Scientist: The target is the winged helix-turn-helix domain-containing protein from Trebonia sp., and the binder is a 94-residue minibinder.
Target sequence: MSSEERPEAAPATRPGSGDAPRSAPRRRRPAAEAAPGPAPDPRHSELRLTDPKAMRALAHPVRMALLDIIGATITLTATQASELLGESPANCAFHLRTLAKYGYIKEAGGGRGRERPWTIAHRSISLSDKDQAPQAKLAAEALAQVWYERLLDRIGRAFARNSWPTGWEDAAESSTTVAYLTPEETGQVGKALREVFEPYMDRRFDRSLRPAGALPVEFAVFGYPREDLAALPDSAPETETGE
Starting binder sequence: MSEELKKEIEEILEDFGGEVEWLDDNRVQAKFEIEDFTFYVVFRLYDKNIVVEITPLEEDEEDEDNYDDEIFMRIDDIIMDKLDAIAFEILKRR

Computed backbone of the complex, before any changes:
């Protein structure tokens, strides 16, 4: 009934239903639940991507999904990832180690036995768009393609269901605006929008800061020149008159 | 996509040692053997780019520690170098 892809579940997958899990990492060790290892510093550095291999490592739908999940759960093991994604534990471990090799995640420590819990290594990820060698340019474009495809799919699924959790009906928003701006003004608007979110960003890394009832809310902002509109004439074509 | 372009893509993948299977008009899978490991790589084709998805073949899907880290690092380097070269060759023929 749902349009959700049924995973080709490995015979050993444990999760029963196809609904999204609410909190995968509840099964911490029975030793007193220590606070997770040190939370990432909220002022932790940005990861700036320049290496084509790092870009291609992230240009993978499962690896992007893993970053989303780790961002929400703070720590994640391959077994927990397998239960959430329906991928085998071996495949999840492979993907997590690839992400770690290229600096997107790191071992969180505190694992017991064969556990290797992982956590986000950086506050944010950015791409340089300057002076790209051909390989880096292709890799950046591949990364953007996967990212846009996944984002548009999430948006389509969210708004096609036409139902929100109780209390969210007036808060969910979708709108577009076209404004005539210079490159400098466009950058200023982007900066202002990022600043609107800054008071909330530490909540991503520290569960104790999340108010009761808070859900993860995604805002996607695209500011770009509409070259299709810029190519139109300023007015409808007109006939020369000799009057 | 033209049949001529499909043949060129197959030849490129085969030249890099891949066993080729088209999954649909926009996705081609290649099977590679690297240091006794088998990898299935899916190349998803777009107008200006190629997305690569790698799936290792594992017999024990419950064992998250199938590879030691040294073997993994070496194989990942080989795979990433191959994939960049393959993607560049395919896009050049565009």
């Amino acid at each position: 009934m749902s349009s959700e892809e049924r995973p080709e579940a490995a015979p050993a997958t444990r999760p029963g239903s196809g609904d999204a899990p609410r909190s995968a990492p509840r099964r911490r060790r029975p030793a007193a639940e220590a606070a997770p290892g040190p939370a990432p510093d909220p002022r932790h550095s940005e990861l700036r991507l320049t290496d084509p291999k790092a870009m291609r490592a992230l240009a993978h739908p499962v690896r992007m999904a893993l970053l989303d999940i780790i961002g929400a759960t703070i720590t994640l093991t391959a077994t927990q990832a397998s239960e959430l994604l329906g991928e085998s534990p071996a495949n999840c471990a492979f993907h997590l180690r690839t992400l770690a090799k290229y600096g997107y995640i790191k071992e969180a420590g505190g694992g017991r036995g064969r556990e290797r819990p992982w956590t986000i290594a950086h506050r944010s990820i950015s791409l340089s768009d300057k002076d790209q060698a051909p390989q880096a340019k292709l890799a950046a474009e591949a990364l953007a393609q996967v990212w846009y495809e996944r984002l548009l799919d999430r948006i389509g699924r969210a708004f096609a269901r036409n139902s929100w959790p109780t209390g969210w009906e007036d808060a969910a928003e979708s709108s577009t605006t076209v404004a005539y701006l210079t490159p400098e003004e466009t950058g200023q608007v982007g900066k202002a929008l990022r600043e609107v979110f800054e008071p909330y960003m530490d909540r991503r890394f520290d569960r104790s800061l999340r108010p009761a009832g808070a859900l993860p809310v995604e805002f996607a902002v695209f500011g770009y020149p509409r070259e299709d509109l810029a190519a139109l004439p300023d007015s409808a074509p007109e006939t020369e008159t000799g009057e | 996509m033209s049949e001529e372009l499909k043949k060129e893509i197959e030849e490129i993948l085969e030249d890099f040692g891949g066993e080729v299977e088209w999954l649909d008009d926009n996705r081609v899978q290649a099977k590679f053997e690297i240091e006794d490991f088998t990898f299935y790589v899916v190349f998803r084709l777009y107008d200006k780019n190629i997305v690569v998805e790698i799936t290792p073949l594992e017999e024990d899907e419950e064992d998250e520690d199938n590879y030691d880290d040294e073997i993994f690092m070496r194989i990942d380097d080989i795979i990433m170098d191959k994939l960049d070269a393959i993607a560049f060759e395919i896009l050049k023929r565009r």
The structures and the verdicts on binding are all computer predictions; nothing here has been tested at the bench. The first change is Y67Q, in the loop just before the binder's third helix. How does it fare?

Colleague: It is predicted to bind more weakly than the starting design, so the start remains the baseline. Residue 67 keeps its backbone hydrogen bond to the target's Arg97, but the modelled pose shifts. Nearby, binder Asp63 loses its salt bridge with the target's Arg114, and binder Glu64 no longer rests against the target's Ala78 and Pro89. Those losses probably matter more than anything Gln67 does itself.

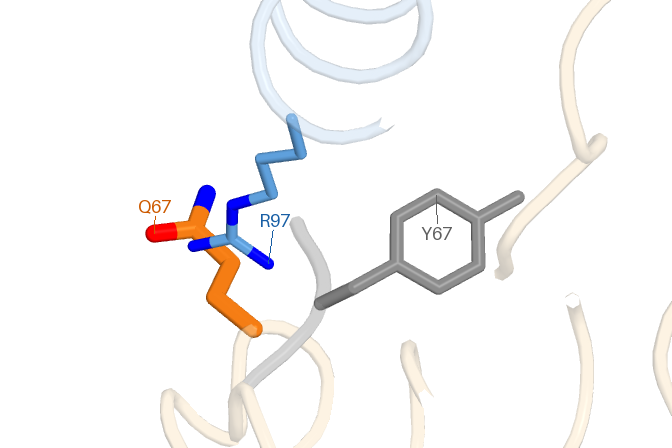
Y67Q, with the old binder laid onto the new pose: old side chain gray, new one orange, and the target's Arg97 blue. Here and below, any dashes link polar atoms that lie close in one sampled model; the description keeps to bonds found in a majority of the models.

Scientist: Next is V51Y, in the binder's fourth strand. Does a large aromatic suit that spot?

Colleague: It comes out behind in the prediction, and the baseline stays. In the baseline, Val51 sits against the target's Gln145 and Val146. With tyrosine, the model can't place the complex with confidence, so there are no new contacts to trust. One possible reason is size: tyrosine is much bulkier than valine.

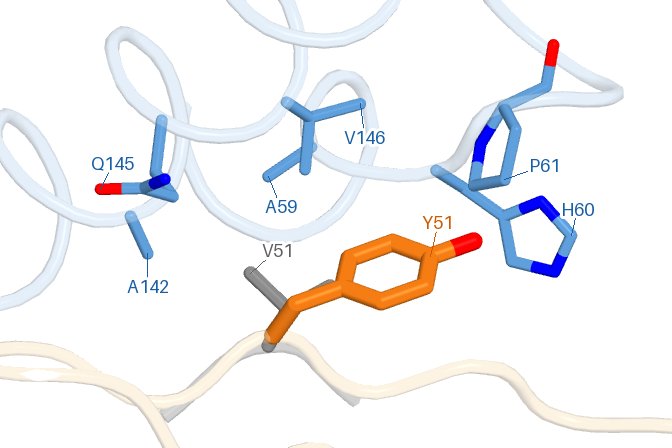
V51Y, laid onto the earlier design's pose, with the target's Ala59, His60, Pro61, Ala142, Gln145 and Val146.

Scientist: The next step joins D68E+D77L+D81S. Residue 68 is in the loop before helix 3, and the other two are on that helix. What does the set do?

Colleague: It is expected to hurt badly, so it isn't carried forward. In the baseline, Asp68 makes a backbone hydrogen bond to the target's Arg97, while Asp77 and Asp81 form salt bridges with the target's Lys101 and Lys53. The new complex has no reliable pose. D77L and D81S both remove a negative charge that faces a lysine, which may be the trouble, though the set can't show how much each change costs.

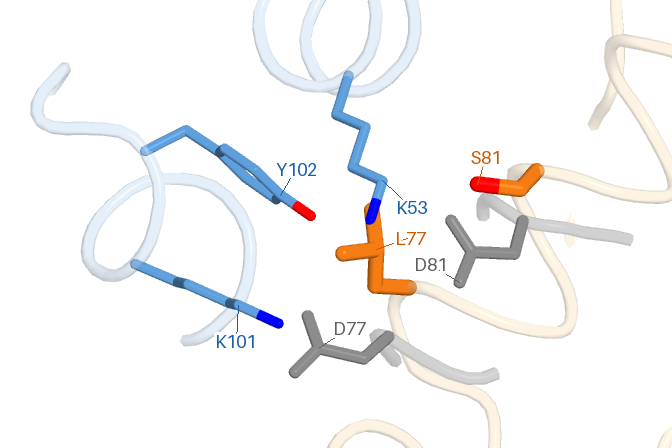
D77L and D81S, laid onto the earlier design's pose, with the target's Lys53, Lys101 and Tyr102.

Scientist: Back to strand 4 with V51F. It is like the tyrosine, but without the hydroxyl. Is that any different?

Colleague: No, it is also predicted to bind more weakly, and the baseline holds. Once more the model finds no trustworthy placement to replace valine's contacts with the target's Gln145 and Val146. As both rings fail here, the hydroxyl is unlikely to be the whole problem. Bulk is what they share.

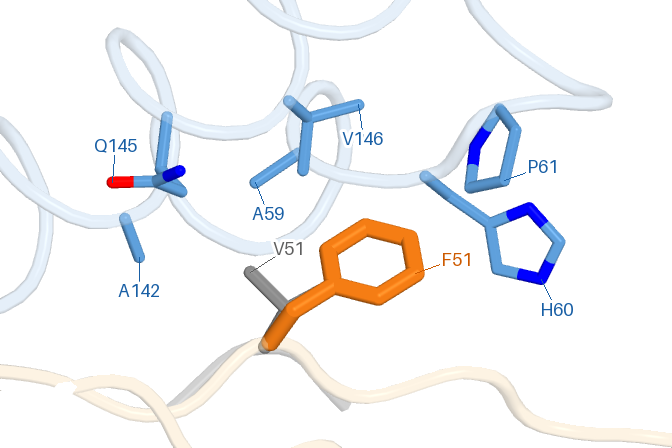
V51F, laid onto the earlier design's pose, with the target's Ala59, His60, Pro61, Ala142, Gln145 and Val146.

Scientist: Then E61V+D65N+F88L, the first two on helix 2 and the third near the end of helix 3?

Colleague: The prediction barely moves, so the baseline is kept. Residue 61 loses a backbone-to-backbone hydrogen bond with the target's Ala90. Asp65 had a salt bridge with the target's Arg114, and the uncharged Asn65 hardly reaches it. Binder Glu64 also leaves the target's Pro89. On the other side of the ledger, Leu88 now rests against the target's Gln135, where Phe88 had only a slight contact with Leu138. Gains and losses may roughly cancel, but the changes can't be separated.

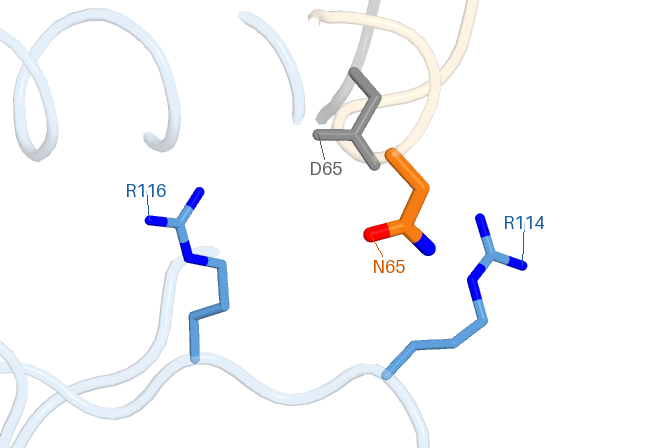
D65N, with the target's Arg114 and Arg116.

Scientist: What about F39L+E53M+E64D+Y67T? That covers strand 3, strand 4, helix 2 and the loop before helix 3.

Colleague: This set comes out behind in the prediction, and the baseline is unchanged. Phe39 had been against the target's Phe94, and Leu39 has no steady partner. Met53 keeps glutamate's place beside the target's His60 and Pro61. Asp64 loses all of Glu64's contacts, including a side-chain hydrogen bond to the backbone of the target's Thr79, and Thr67 loses the backbone bond to Arg97. The pose shifts, and the salt bridge from binder Asp63 to the target's Arg114 goes too. The broad loss of contact fits the result, but no single change can be blamed.

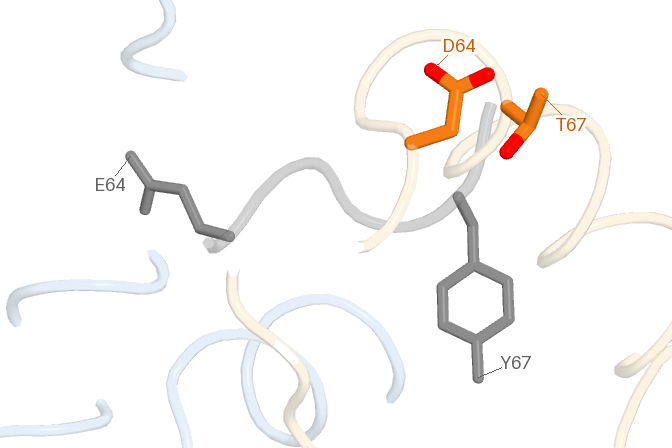
E64D and Y67T, with the old binder laid onto the new pose; no target residue is close enough to be drawn.

Scientist: Now E58K+D68F+D77K, on helix 2, in the loop and on helix 3. How does that set do?

Colleague: It is expected to hurt a great deal, and the baseline stays put. Glu58 had rested on the target's Ala90, Asp68 had its backbone bond to Arg97, and Asp77 had its salt bridge with Lys101. None of the replacements can be placed with confidence. D77K would set a positive charge where a negative one had faced the target's lysine, so repulsion is a plausible contributor, but only one of three.

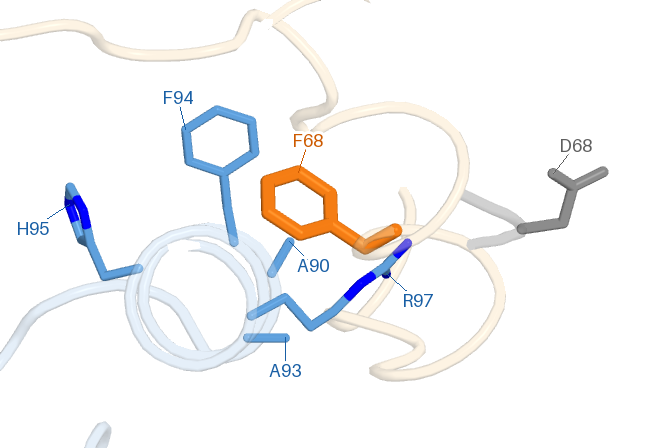
D68F, laid onto the earlier design's pose, with the target's Ala90, Ala93, Phe94, His95 and Arg97.

Scientist: D65L comes next, a single change on helix 2. It gives up the charge that faces Arg114. What happens?

Colleague: It is predicted to bind more tightly, and it becomes the new baseline. The salt bridge with the target's Arg114 is lost, but Leu65 rests on the target's Phe94 and makes a backbone hydrogen bond to Arg97. Its neighbor Asn66 also gains contacts with Ala93, Phe94 and Arg97. In exchange, Glu64 leaves Ala78 and Pro89, and Tyr67 loses its backbone bond to Arg97. The likely benefit is a nonpolar side chain meeting a nonpolar ring, and here the change stands alone, so the credit is its own.

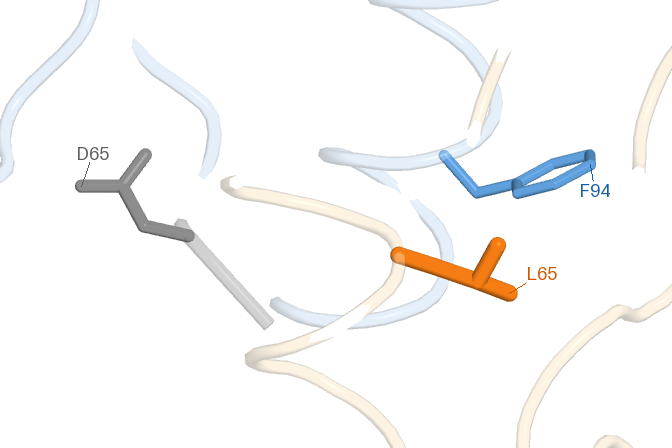
D65L, with the old binder laid onto the new pose and the target's Phe94.

Scientist: On that baseline, L57A+Y67V+F88Y: the loop after strand 4, the loop before helix 3, and helix 3 itself?

Colleague: The set comes out ahead in the prediction and is carried forward. The contacts don't readily explain why. Val67 regains the backbone hydrogen bond to the target's Arg97, though tyrosine's contact with Arg114 goes. Binder Met80 gains contact with the target's Lys53. Yet Ala57 and Tyr88 have no steady partners, Asn66 loses its recent contacts, and binder Asp69 now lies near the target's Glu107, a like charge. The gain belongs to the three changes together.

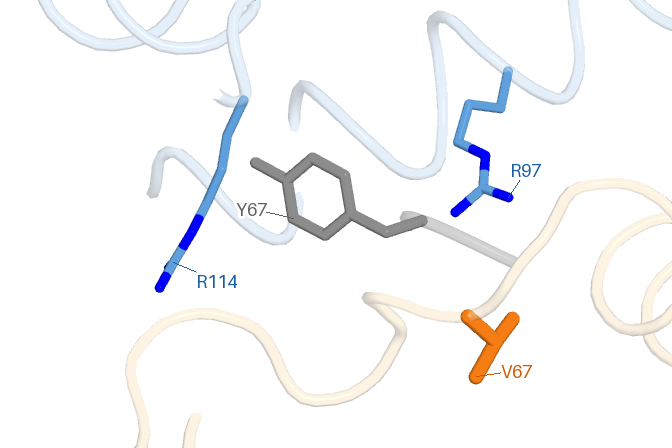
Y67V, with the target's Arg97 and Arg114.

Scientist: Q29R is on strand 2. Does an added positive charge there matter?

Colleague: Hardly at all; the prediction is about level, and the baseline is kept. Neither Gln29 nor Arg29 has a steady contact with the target, which fits so small an effect. Elsewhere, the side chain of binder Asn49 picks up a hydrogen bond to the backbone of the target's Glu141, with no clear benefit.

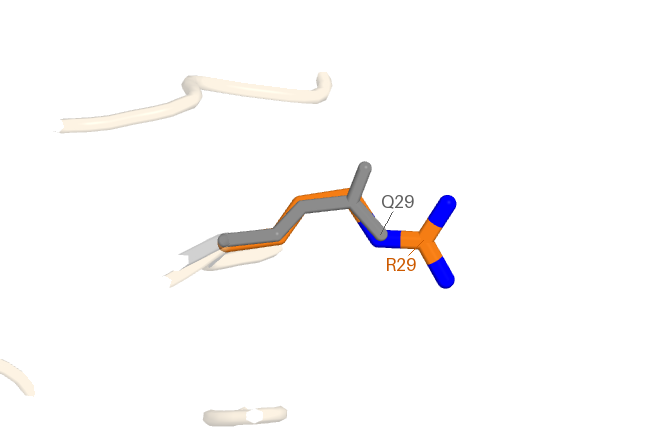
Q29R; no target residue is close enough to be drawn.

Scientist: Then N49M+D68L+F72Y+L91N, two in loops and two on helix 3?

Colleague: That set is predicted to bind far more weakly, so it is dropped. In the baseline, Asn49 lies against the target's Glu141, Asp68 has its backbone bond to Arg97, Phe72 covers Phe94, Arg97 and Thr98, and Leu91 meets Leu138. The new pose can't be trusted, so the replacement contacts are unknown. L91N puts a polar group where two leucines had met, which may contribute, but the four can't be told apart.

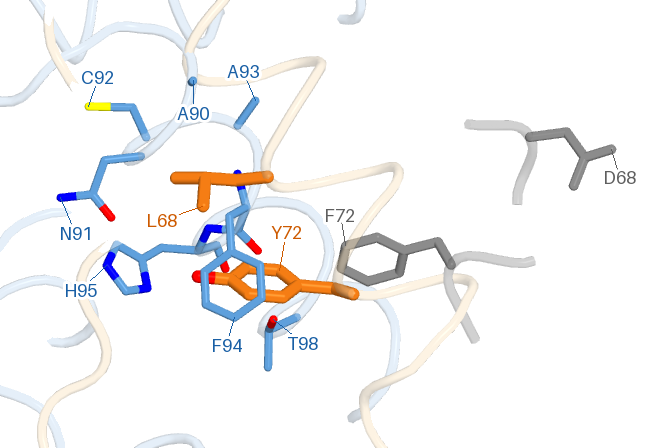
F72Y and D68L, laid onto the earlier design's pose, with the target's Ala90, Asn91, Cys92, Ala93, Phe94, His95 and Thr98.

Scientist: F39L now comes by itself, on strand 3. What does it show?

Colleague: On its own it is expected to hurt severely, and the baseline remains. Phe39 had been against the target's Phe94, and with leucine the model no longer settles on a reliable complex. Leucine is still nonpolar, so what is missing is probably the aromatic ring and its larger surface.

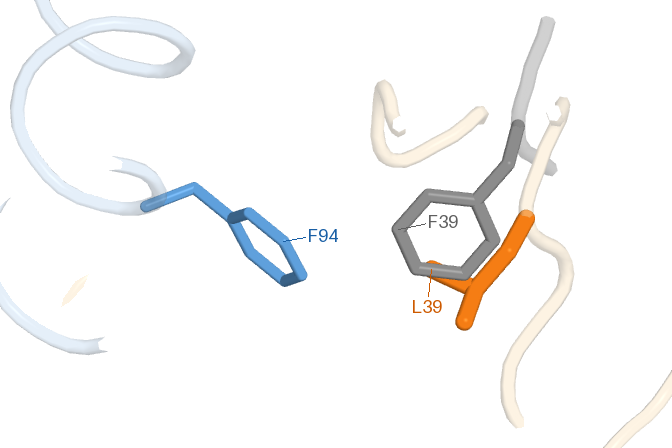
F39L, with the target's Phe94.

Scientist: I79F, on helix 3, goes the other way, from a smaller nonpolar side chain to an aromatic one. Does that work?

Colleague: It falls far behind in the prediction, and the baseline stays. Ile79 had touched the target's Phe94, and Phe79 has no steady contact. Binder Ile50 loses a backbone hydrogen bond to Arg56, Ile54 leaves Phe94, and Met80 leaves Arg56. New contacts from Glu61 to Pro89 and from Phe72 to Lys101 evidently don't make up for this. The larger ring may simply not fit there.

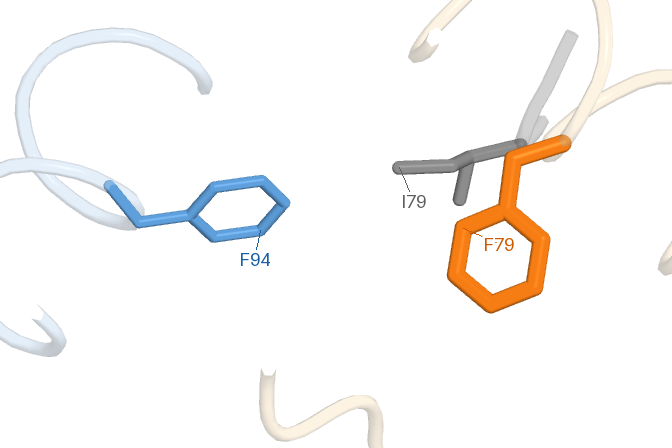
I79F, with the target's Phe94.

Scientist: Next, Y46D+P56S+D81W: a loop residue, the end of strand 4, and helix 3. What is the outcome?

Colleague: A large loss is predicted, and the set goes no further. Tyr46 had touched the target's Gln145 and Glu149, with a hydrogen bond to Glu149. Pro56 had lain against Asn91 and Phe94, and Asp81 had its salt bridge with Lys53. No dependable pose replaces these. Y46D would bring a negative charge toward the target's glutamate, a likely source of repulsion, but the other two changes could matter as much.

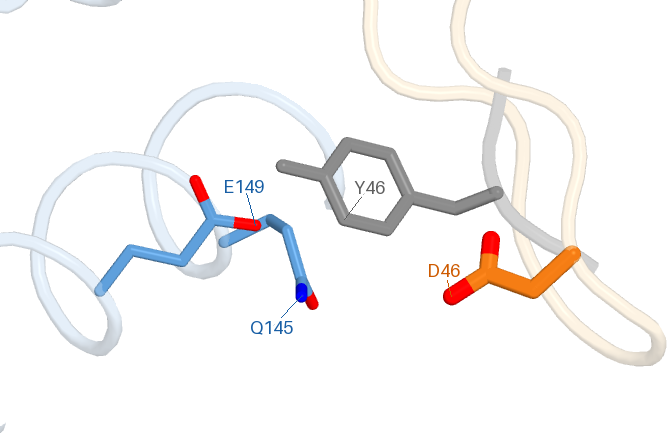
Y46D, with the target's Gln145 and Glu149.

Scientist: And N49G+E53F+T55Y, one in the loop before strand 4 and two on the strand?

Colleague: It is expected to hurt by a wide margin, so the baseline is unchanged. Gly49 loses asparagine's contact with the target's Glu141. Phe53 still sits beside His60 and Pro61, while Tyr55 trades a faint touch on Asn91 for one on His60. The pose shifts, costing Ile50 its backbone bond to Arg56 and Val51 its contact with Gln145. The damage seems to spread beyond the changed residues, and the set doesn't reveal which change starts it.

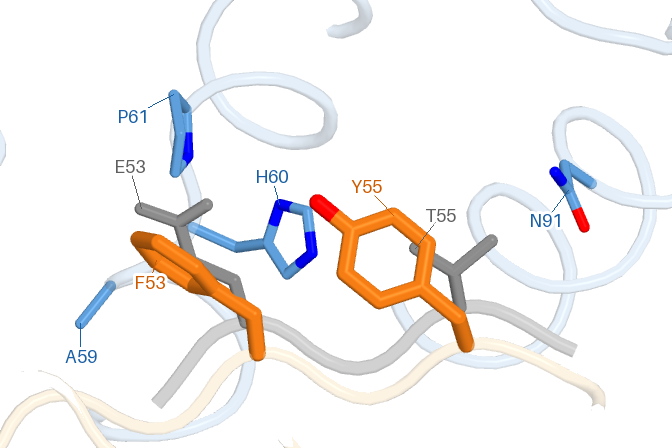
E53F and T55Y, with the target's Ala59, His60, Pro61 and Asn91.

Scientist: The next step is Y46F+P56I+E64F+M73R, spread over a loop, strand 4, helix 2 and helix 3. What does it do?

Colleague: It is predicted to bind more tightly, and it becomes the baseline. Phe64 now rests on the target's Phe94, where Glu64 had no steady contact. Ile56 keeps its place against Asn91 and adds a backbone hydrogen bond to it, though it leaves Phe94. Phe46 stays on Gln145 but gives up the hydrogen bond to Glu149. Arg73 still lies against Lys101 despite the like charge, without methionine's backbone bond. Around them, Glu61 gains contacts with Ser88 and Ala90, while Leu65 leaves Phe94. The new pairing of two aromatic rings may help, but the gain can't be pinned on one change.

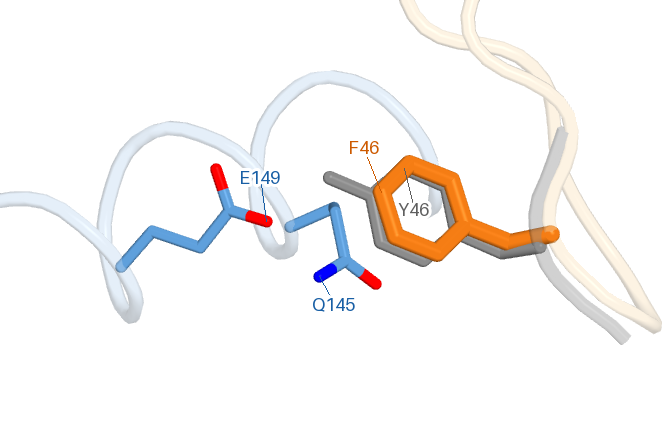
Y46F, with the target's Gln145 and Glu149.

Scientist: What about D15N+K48R+N49A, on helix 1 and in the loop before strand 4?

Colleague: The prediction is about the same, so the baseline is retained. Residue 15 has no steady contact before or after, and residue 48 only grazes the target either way. Ala49 stays near the target's Glu141 but leaves Ala142. Phe46 gains Glu149 and Val51 gains Ala142, while Asp76 loses Thr98 and Tyr88 loses Gln135 and Leu138. The small changes at the edited sites fit a flat result.

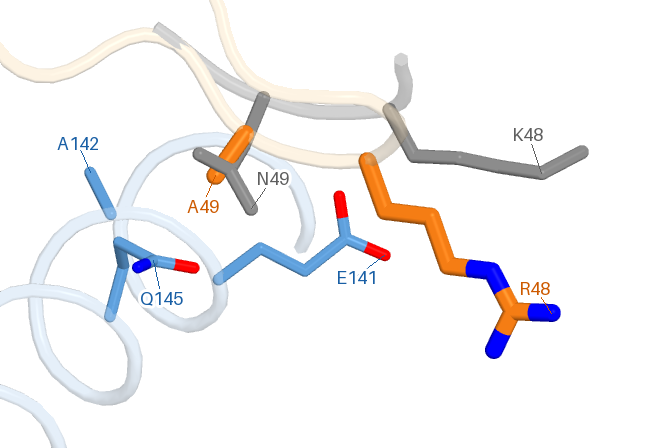
N49A and K48R, with the target's Glu141, Ala142 and Gln145.

Scientist: So which design is the best overall?

Colleague: It is the baseline set by Y46F+P56I+E64F+M73R, which also carries D65L and L57A+Y67V+F88Y. It is predicted to bind far more tightly than the starting design.
Final binder sequence: MSEELKKEIEEILEDFGGEVEWLDDNRVQAKFEIEDFTFYVVFRLFDKNIVVEITIAEEDEEDFLNVDDEIFRRIDDIIMDKLDAIAYEILKRR

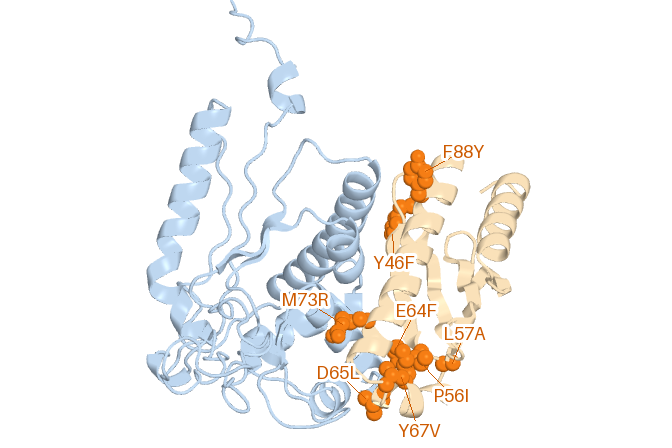
The whole final complex, target pale blue and binder pale orange, with the side chains that differ from the start as orange spheres.

Scientist: What does this target want from a binder, then?

Colleague: The predictions favor a nonpolar center around the target's Phe94. Keep phenylalanine at 39, since leucine alone is costly there. Phe72 covers the same region, and its one replacement, tyrosine, came in a failing set. Leucine at 65 is the best-supported improvement, because it was tested alone. Phenylalanine at 64 looks promising, but only as part of a set.

Size matters at the edges. Valine suits 51, where both larger aromatics are predicted to weaken binding, and isoleucine suits 79, where phenylalanine does. Leu91 offers a nonpolar partner for the target's Leu138.

Around that center, the target shows many positive charges. Asp69 pairs with Arg97 and Arg116, Asp76 and Asp77 with Lys101, Asp81 with Lys53, and Asp84 with Arg56. Keeping these acids is the safer choice: every set that replaces Asp77 or Asp81 falls far behind, although neither was tested alone. The same caution covers Asp68, whose backbone bonds to Arg97. An acid isn't sacred everywhere, though, as D65L shows.

Near the target's Glu149, avoid adding a negative charge at 46; phenylalanine is tolerated there within a successful set. Position 67 accepts valine in a successful set, while glutamine alone is predicted to hurt. Changes at 29, away from the interface, offer little.